The target was an aminomethyltransferase folate-binding domain-containing protein from Alphaproteobacteria.

Target sequence: MTATRLFDRAVIRLSPREGSGESVADFLQGLVTSDVRKLLPVWTGLLSPQGKALFDFVVWPAGADMLIDCEAAAADALVRRLSMYRLRKAIDIARDDGVSVHWRAHLGDAAAADPRLPGLGERWIAAIDAADPDESETGADAAWLAHRLALGVTEGRAELGDGETLWLECNAAELHGVSFTKGCFVGQENTARMNWRQKVNRRLVVVPLARSDEKRRRVAYPELGLAVDHLRIEDIAPELAPAWLTAGLS

Starting nanobody (VHH) binder, numbered sequentially along the chain: EVQLLESGGGLVQPGGSLRLSCAASGFDLDESVLSWVRQAPGKGPEWVSAIVWVVGRTDYADSVKGRFTISRDNSKNTLYLQMNSLRAEDTAVYYCAKVNDLYLDYFEYRGQGTLVTVSS

Predicted structure:
């Protein structure tokens, strides 16, 4: 059997405290770039007030709760940031180590296409069972990395930066990570201005490592022969722009 | 070191207004929640208001909603509390506090306080 678990992902659970009447969806809706009151799952960002990416993640429905599928390495920082924004709202925010994120490259049924691109494959959250053979050490993380980079999809703090990159430079419009019709979110004013004025002159792009501009490189993946560069649009070789990005460059 | 210095307290008549200031230094304000807490004579501390410094999100105790406004000035590293429609029960020492990131009513640090007296 092919492994499906992404060990590099963690799940944060947001729950209204019993009897409080709090809405987790309303809480997140005022913070994140995507519309979490509509179809889920959705890929989204939490930005600085200046519109720079701090975190990216997938939001999943869970009844009155919501689940955040994020980098495991960033999960504690994201819990802390959301807890600051919660102030005194009666919402519990914590890692849920009883569930895990899963992925496979092929669509096996009608469910669970990755919200960014169908070509990324299927993604789901499932309970961790002590008898689950996918609890072993490696999981699907290496396969996921190779698959998403082959499609040119960037994600995570190493690639997107921590307060360094405008959300639209992270290809958020093309990858369905932003709504301009949903109402307010943190960093919306600058994000909307850049979109409306068509001033997004740079993009994150996956390139062959041999063709990477070392001064513009965010991350190198030597085992794959790839890198993520932050390039001006005119410096993106046309054959390196993935199809889903090409329309956004014109 | 964390430093919080409140100012702006004084004597004011009922219905009046007063603006408190808190100069903050020695920590990363963009990673912080700052709060106003007050302590009336003979009573325990009462949370008044808080602000998430980096984004300016705020919350207020029910007893002060609509009358008090918390704000900050990034260029001066200064927290403010604008108090309007003051009442005798607002008489207290007001403290600026750096609160625990997860709990608004748990203080890591606070200043020495500034006295507000609302009296005829």
């Amino acid at each position: 059997m092919t492994a499906t678990r992404l060990f590099d992902r963690a799940v944060i659970r947001l729950s209204p405290r019993e009897g409080s009447g709090e809405s987790v969806a309303d809480f997140l809706q005022g913070l994140v770039t995507s519309d979490v009151r509509k179809l889920l799952p959705v890929w989204t960002g939490l930005l600085s007030p200046q519109g720079k990416a701090l975190f990216d993640f997938v939001v999943w429905p869970a009844g009155a709760d919501m689940l955040i599928d994020c980098e495991a390495a960033a999960a504690d920082a994201l819990v802390r940031r959301l807890s600051m924004y919660r102030l005194r709202k009666a919402i519990d925010i914590a890692r849920d180590d009883g569930v895990s994120v899963h992925w496979r490259a092929h669509l096996g049924d009608a469910a669970a296409a990755d919200p960014r691109l169908p070509g990324l494959g299927e993604r789901w959250i499932a309970a961790i069972d002590a008898a689950d053979p996918d609890e072993s050490e490696t999981g699907a993380d290496a396969a996921w990395l190779a698959h998403r980079l082959a499609l040119g999809v960037t994600e995570g703090r190493a690639e997107l930066g921590d307060g360094e990159t405008l959300w639209l430079e992270c290809n958020a419009a093309e990858l369905h990570g932003v709504s301009f019709t949903k109402g307010c979110f943190v960093g919306q004013e600058n994000t909307a201005r850049m979109n409306w004025r068509q001033k997004v002159n740079r993009r994150l792009v996956v390139v062959p490592l041999a063709r990477s501009d070392e001064k513009r490189r965010r991350v190198a993946y030597p085992e794959l022969g790839l890198a993520v560069d932050h390039l001006r649009i005119e410096d993106i070789a046309p054959e390196l722009a993935p199809a889903w990005l090409t329309a956004g460059l014109s | 070191e964390v430093q919080l210095l409140e100012s702006g307290g004084g004597l004011v008549q009922p219905g009046g207004s007063l603006r408190l200031s808190c100069a903050a230094s020695g920590f990363d304000l963009d990673e912080s929640v700052l709060s106003w807490v007050r302590q009336a004579p003979g009573k325990g501390p009462e949370w008044v208001s808080a602000i998430v410094w980096v984004v300016g999100r705020t919350d207020y105790a029910d007893s002060v909603k609509g009358r008090f406004t918390i704000s900050r000035d990034n260029s001066k590293n200064t927290l403010y509390l604008q108090m309007n429609s003051l009442r005798a029960e607002d008489t207290a020492v007001y403290y600026c506090a750096k609160v625990n990131d997860l709990y608004l009513d748990y203080f890591e640090y606070r200043g020495q306080g500034t006295l507000v007296t609302v009296s005829s």

Nothing was measured in the lab, so every structure and effect described here is a computed prediction.

## Variant 1: L102→Y

The binder was altered by L102→Y in CDR3, and its predicted grip on the target stayed about as it was. The leucine had only grazed target S83 and R86, whereas the tyrosine lay against target R80, S83 and M84. The larger ring reached more of this helix, but the contacts did not explain why that brought no benefit. The starting design remained the current lead.

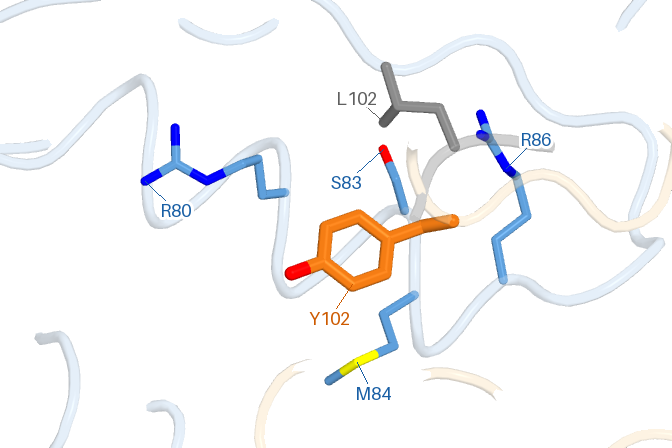
L102→Y, with the old side chain in gray, the new one in orange, and target R80, S83, M84 and R86 in blue. Throughout, dashed lines are the polar contacts of just the one model drawn; the text follows the consensus of the predictions, so the two can differ.

## Variant 2: D101→S

What D101→S did to predicted binding, relative to the current lead, was essentially nothing. The CDR3 aspartate had rested on target R80 and M84. The smaller serine only skimmed those residues and target S83, and binder L104 lost its packing against target R88. Any benefit from removing a charge beside the methionine may have been offset by looser contact. The mutation was not kept.

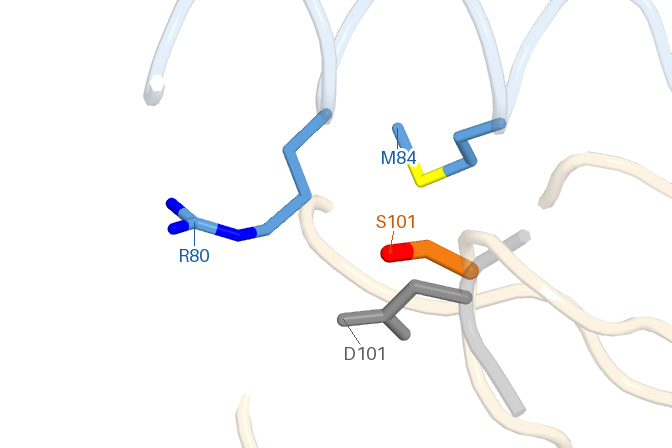
D101→S beside target R80 and M84.

## Variant 3: V33→Y

The V33→Y mutant was expected to bind the target far less avidly than the current lead. In CDR1, the valine had made a hydrophobic contact with target M84. With tyrosine, the binder could not be placed reliably on the target, leaving no new contacts to interpret. A plausible inference was that the ring was too large for the space beside the methionine. Valine stayed.

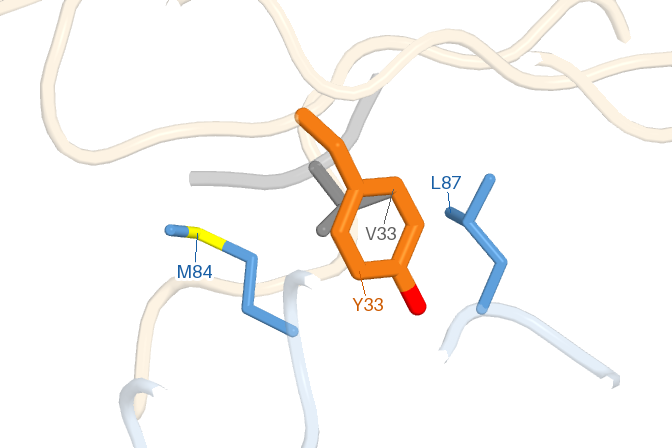
V33→Y with target M84 and L87.

## Variant 4: D30→K

The computed affinity of the D30→K variant, set against the current lead, came out behind. This CDR1 aspartate had sat at the fringe of the interface, in faint contact with target R81 and M84, and the lysine variant gave no trustworthy binding arrangement. Swapping a negative charge for a positive one near an arginine-rich helix may have introduced repulsion, which needs no close packing to act. Aspartate was retained.

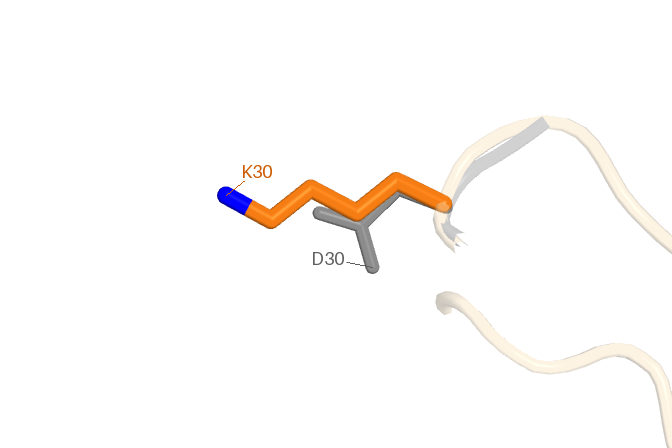
D30→K laid onto the earlier design's pose, with no target residue near enough to draw.

## Variant 5: V52→Y

In the predictions, V52→Y seemed strongly unfavorable to binding when placed in the current lead. The CDR2 valine had nestled against target M84, Y85 and L87, a hydrophobic patch where the helix gives way to a loop. How the tyrosine variant would sit on the target was left uncertain. As at binder position 33, a compact side chain probably fitted where an aromatic ring could not, and the mutation was dropped.

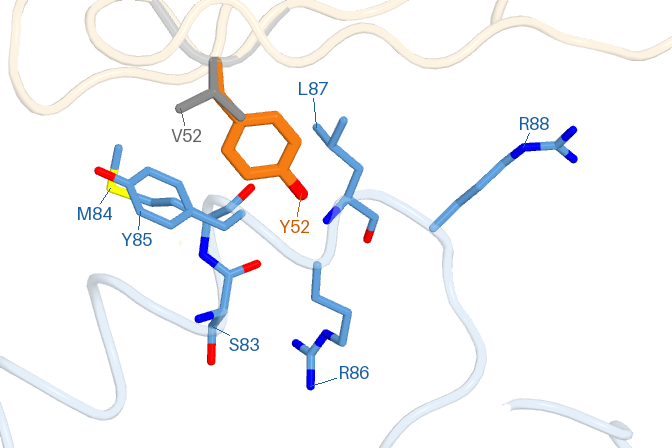
V52→Y laid onto the earlier design's pose, among target S83, M84, Y85, R86, L87 and R88.

## Variant 6: D101→V

The binder was altered by D101→V, which greatly tightened its modelled grip. Where the aspartate had leaned on target R80 and M84, the valine packed against target S83 and M84, and its backbone hydrogen-bonded to target R86. Binder D105 also gained a salt bridge with target R88. CDR2 gave up some packing, as binder V55, R57 and D59 eased away from target V186, L31 and L87, respectively.

Serine had removed the same charge without benefit, so the gain probably came from valine's branched, nonpolar shape beside the methionine. This variant became the current lead.

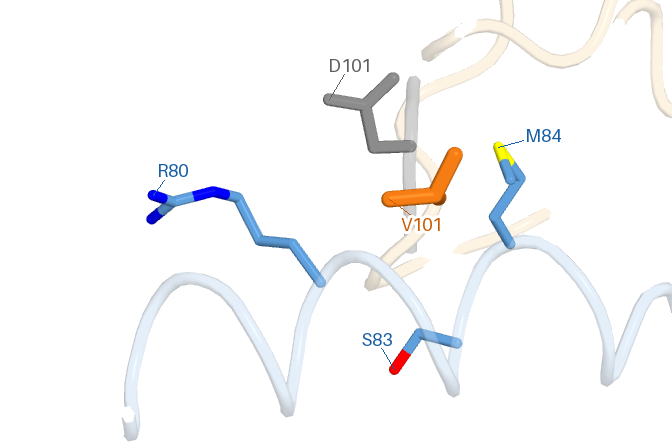
D101→V next to target R80, S83 and M84.

## Variant 7: V54→Y

What V54→Y did to computed binding, compared with the current lead, amounted to very little. The CDR2 valine had contacted target loop residue P49, and the tyrosine extended that contact to target S48. Binder E31 gained a backbone hydrogen bond to target R80, and binder R57 and D59 regained target L31 and L87, but binder V101 lost its bond to target R86. This position apparently had room for a ring without profiting from it, and valine was kept.

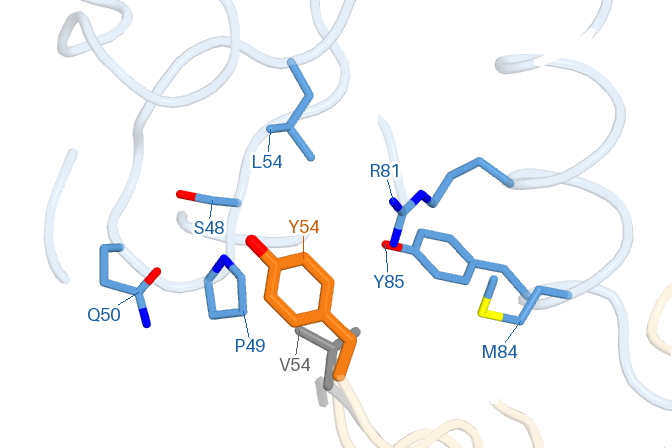
V54→Y with target S48, P49, Q50, L54, R81, M84 and Y85.

## Variant 8: D59→Y

The D59→Y mutant was predicted to bind much less avidly than the current lead. The CDR2 aspartate had only brushed target L87 and R88. The tyrosine settled onto target L87, but binder V52 lost its contact with that leucine, and binder L104 lost target R88. The ring seemed to have made its own contact at the expense of more useful ones, and it was not carried forward.

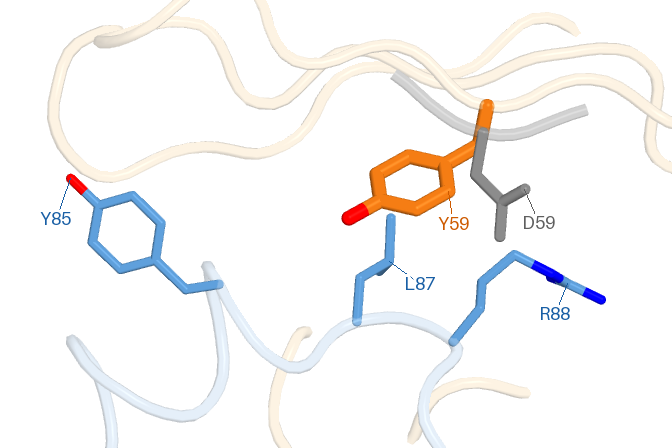
D59→Y near target Y85, L87 and R88.

## Variant 9: T58→M

Set against the current lead, the predicted affinity of the T58→M variant came out about even. Threonine and methionine alike made only glancing contact with target L87 from this CDR2 position, suggesting that the longer side chain found little to bury itself against. A backbone hydrogen bond from binder E31 to target R80 appeared without evident benefit. The lead was unchanged.

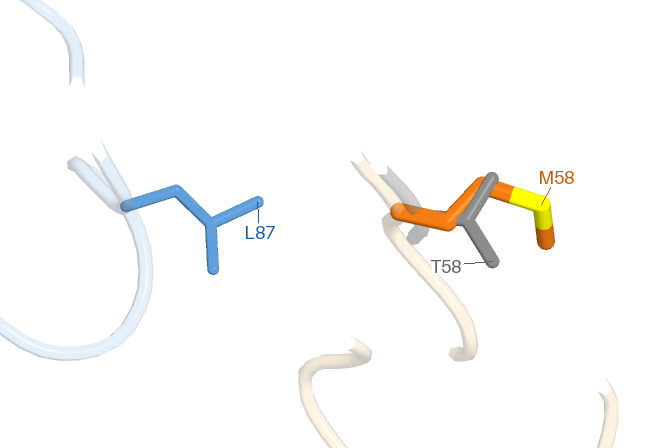
T58→M beside target L87.

## Variant 10: L102→Y

Placed in the current lead, which now carried V101, L102→Y seemed highly favorable to predicted binding. The leucine had offered a backbone hydrogen bond to target R86. The tyrosine kept it and added packing against target R80 and S83, a suitable role for a flat ring with a polar tip. Binder E31 gained a salt bridge and a backbone hydrogen bond with target R80, while binder V101 and D105 lost their links to target R86 and R88, respectively.

The same mutation had made no real difference beside binder D101, so valine may have positioned the loop to make use of the ring. The variant with V101 and Y102 became the current lead.

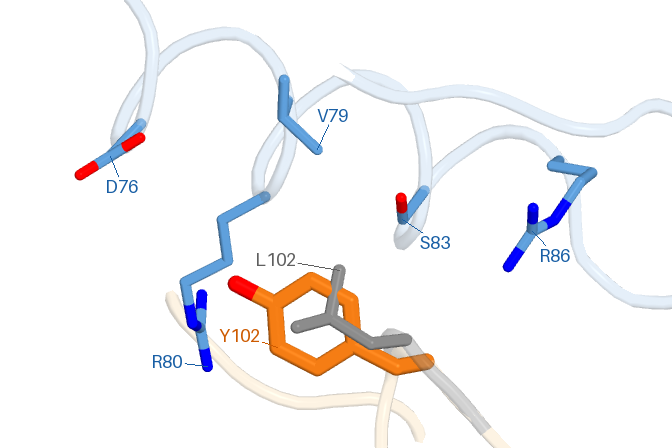
L102→Y with target D76, V79, R80, S83 and R86.

## Variant 11: V101→P

The binder was altered by V101→P, and its computed hold on the target loosened sharply. Proline touched target R80 and M84 just as valine had in the current lead, so the contacts did not account for the loss. Proline restricts the backbone and lacks an amide hydrogen, and may therefore have strained CDR3. Valine stayed.

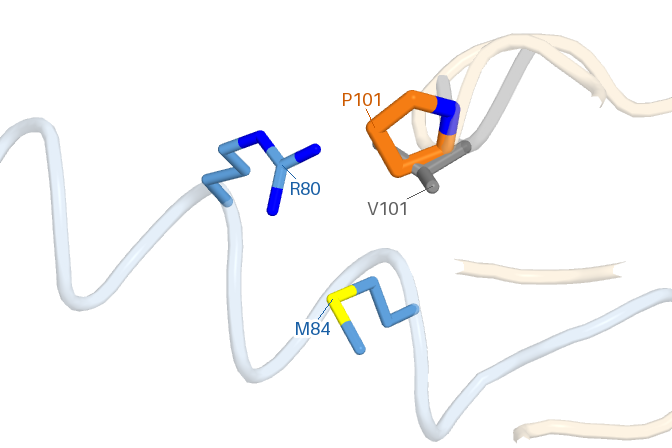
V101→P beside target R80 and M84.

## Variant 12: Y103→D

What Y103→D did to predicted binding, relative to the current lead, was improve it. Neither residue held a steady contact with the target from this CDR3 position. Elsewhere, binder D59 regained its packing against target L87, and binder D105 its salt bridge with target R88. The effect was presumably indirect, through loop shape or through added negative charge near a positive surface. This variant became the current lead.

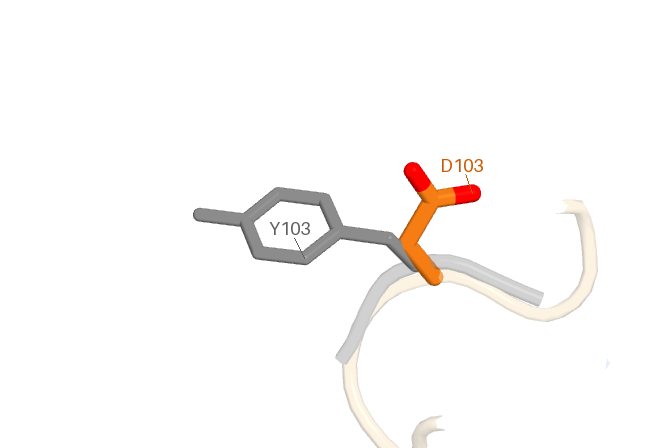
Y103→D, with no target residue close enough to be shown.

## Variant 13: Y102→L

The Y102→L mutant was expected to bind less avidly than the current lead. Leucine still met target R80, but the packing against target S83 and the backbone hydrogen bond to target R86 were gone. Binder E31 lost both its salt bridge and its backbone bond to target R80, and binder R57 lost target L31. The reversal suggested that tyrosine helped steady contacts beyond its own, and it was retained.

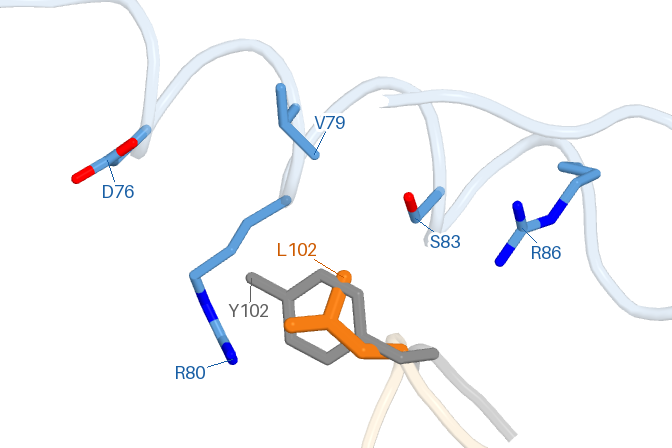
Y102→L among target D76, V79, R80, S83 and R86.

## Variant 14: V33→I

The modelled affinity of the V33→I variant came out roughly level with that of the current lead. Both side chains lay against target M84 and L87. The site evidently tolerated one more carbon on a branched aliphatic residue, although it had not tolerated tyrosine in the starting design. The mutation was not adopted.

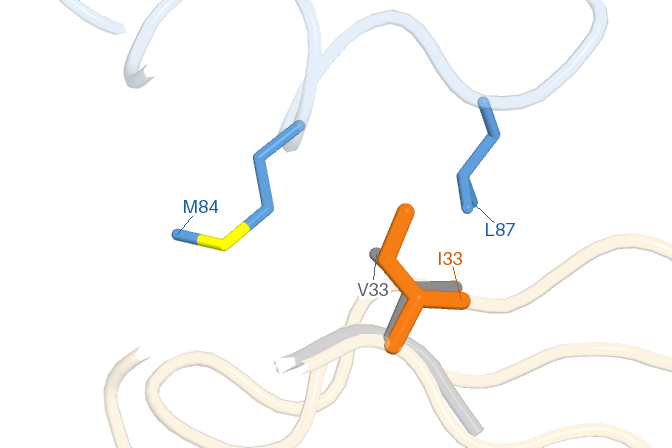
V33→I next to target M84 and L87.

## The final design and what the target favored

The best design carried D101→V, L102→Y and Y103→D. It was predicted to bind far better than the start, with a confidently modelled interface.

Final sequence: EVQLLESGGGLVQPGGSLRLSCAASGFDLDESVLSWVRQAPGKGPEWVSAIVWVVGRTDYADSVKGRFTISRDNSKNTLYLQMNSLRAEDTAVYYCAKVNVYDLDYFEYRGQGTLVTVSS

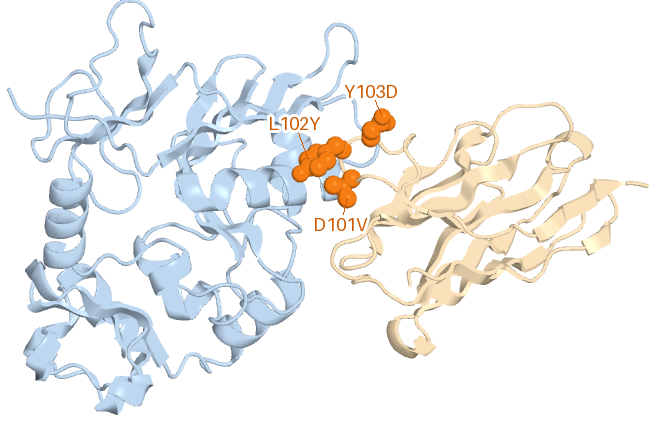
The whole final complex, with the target in pale blue, the binder in pale orange, and side chains that differ from the start as orange spheres.

The predictions favored compact hydrophobic side chains at binder positions 33, 52 and 101, gathered around target M84 and the neighboring Y85 and L87. With V101 present, they favored tyrosine at binder position 102, against target R80 and S83. Acidic residues suited the surroundings: binder E31 paired with target R80 and R81, binder D105 paired with target R88, and aspartate was preferred to the alternatives tried at binder positions 30, 59 and 103.

The interface also rested on residues that, like E31 and D105, were never varied. Binder W47 and L104 lay against target R88, binder V55 against target Y85 and V186, and binder R57 hydrogen-bonded to the backbone of target Y85. Larger side chains at binder positions 54 and 58 offered no advantage. The predictions argued for avoiding tyrosine at binder positions 33, 52 and 59, lysine at 30, and proline at 101.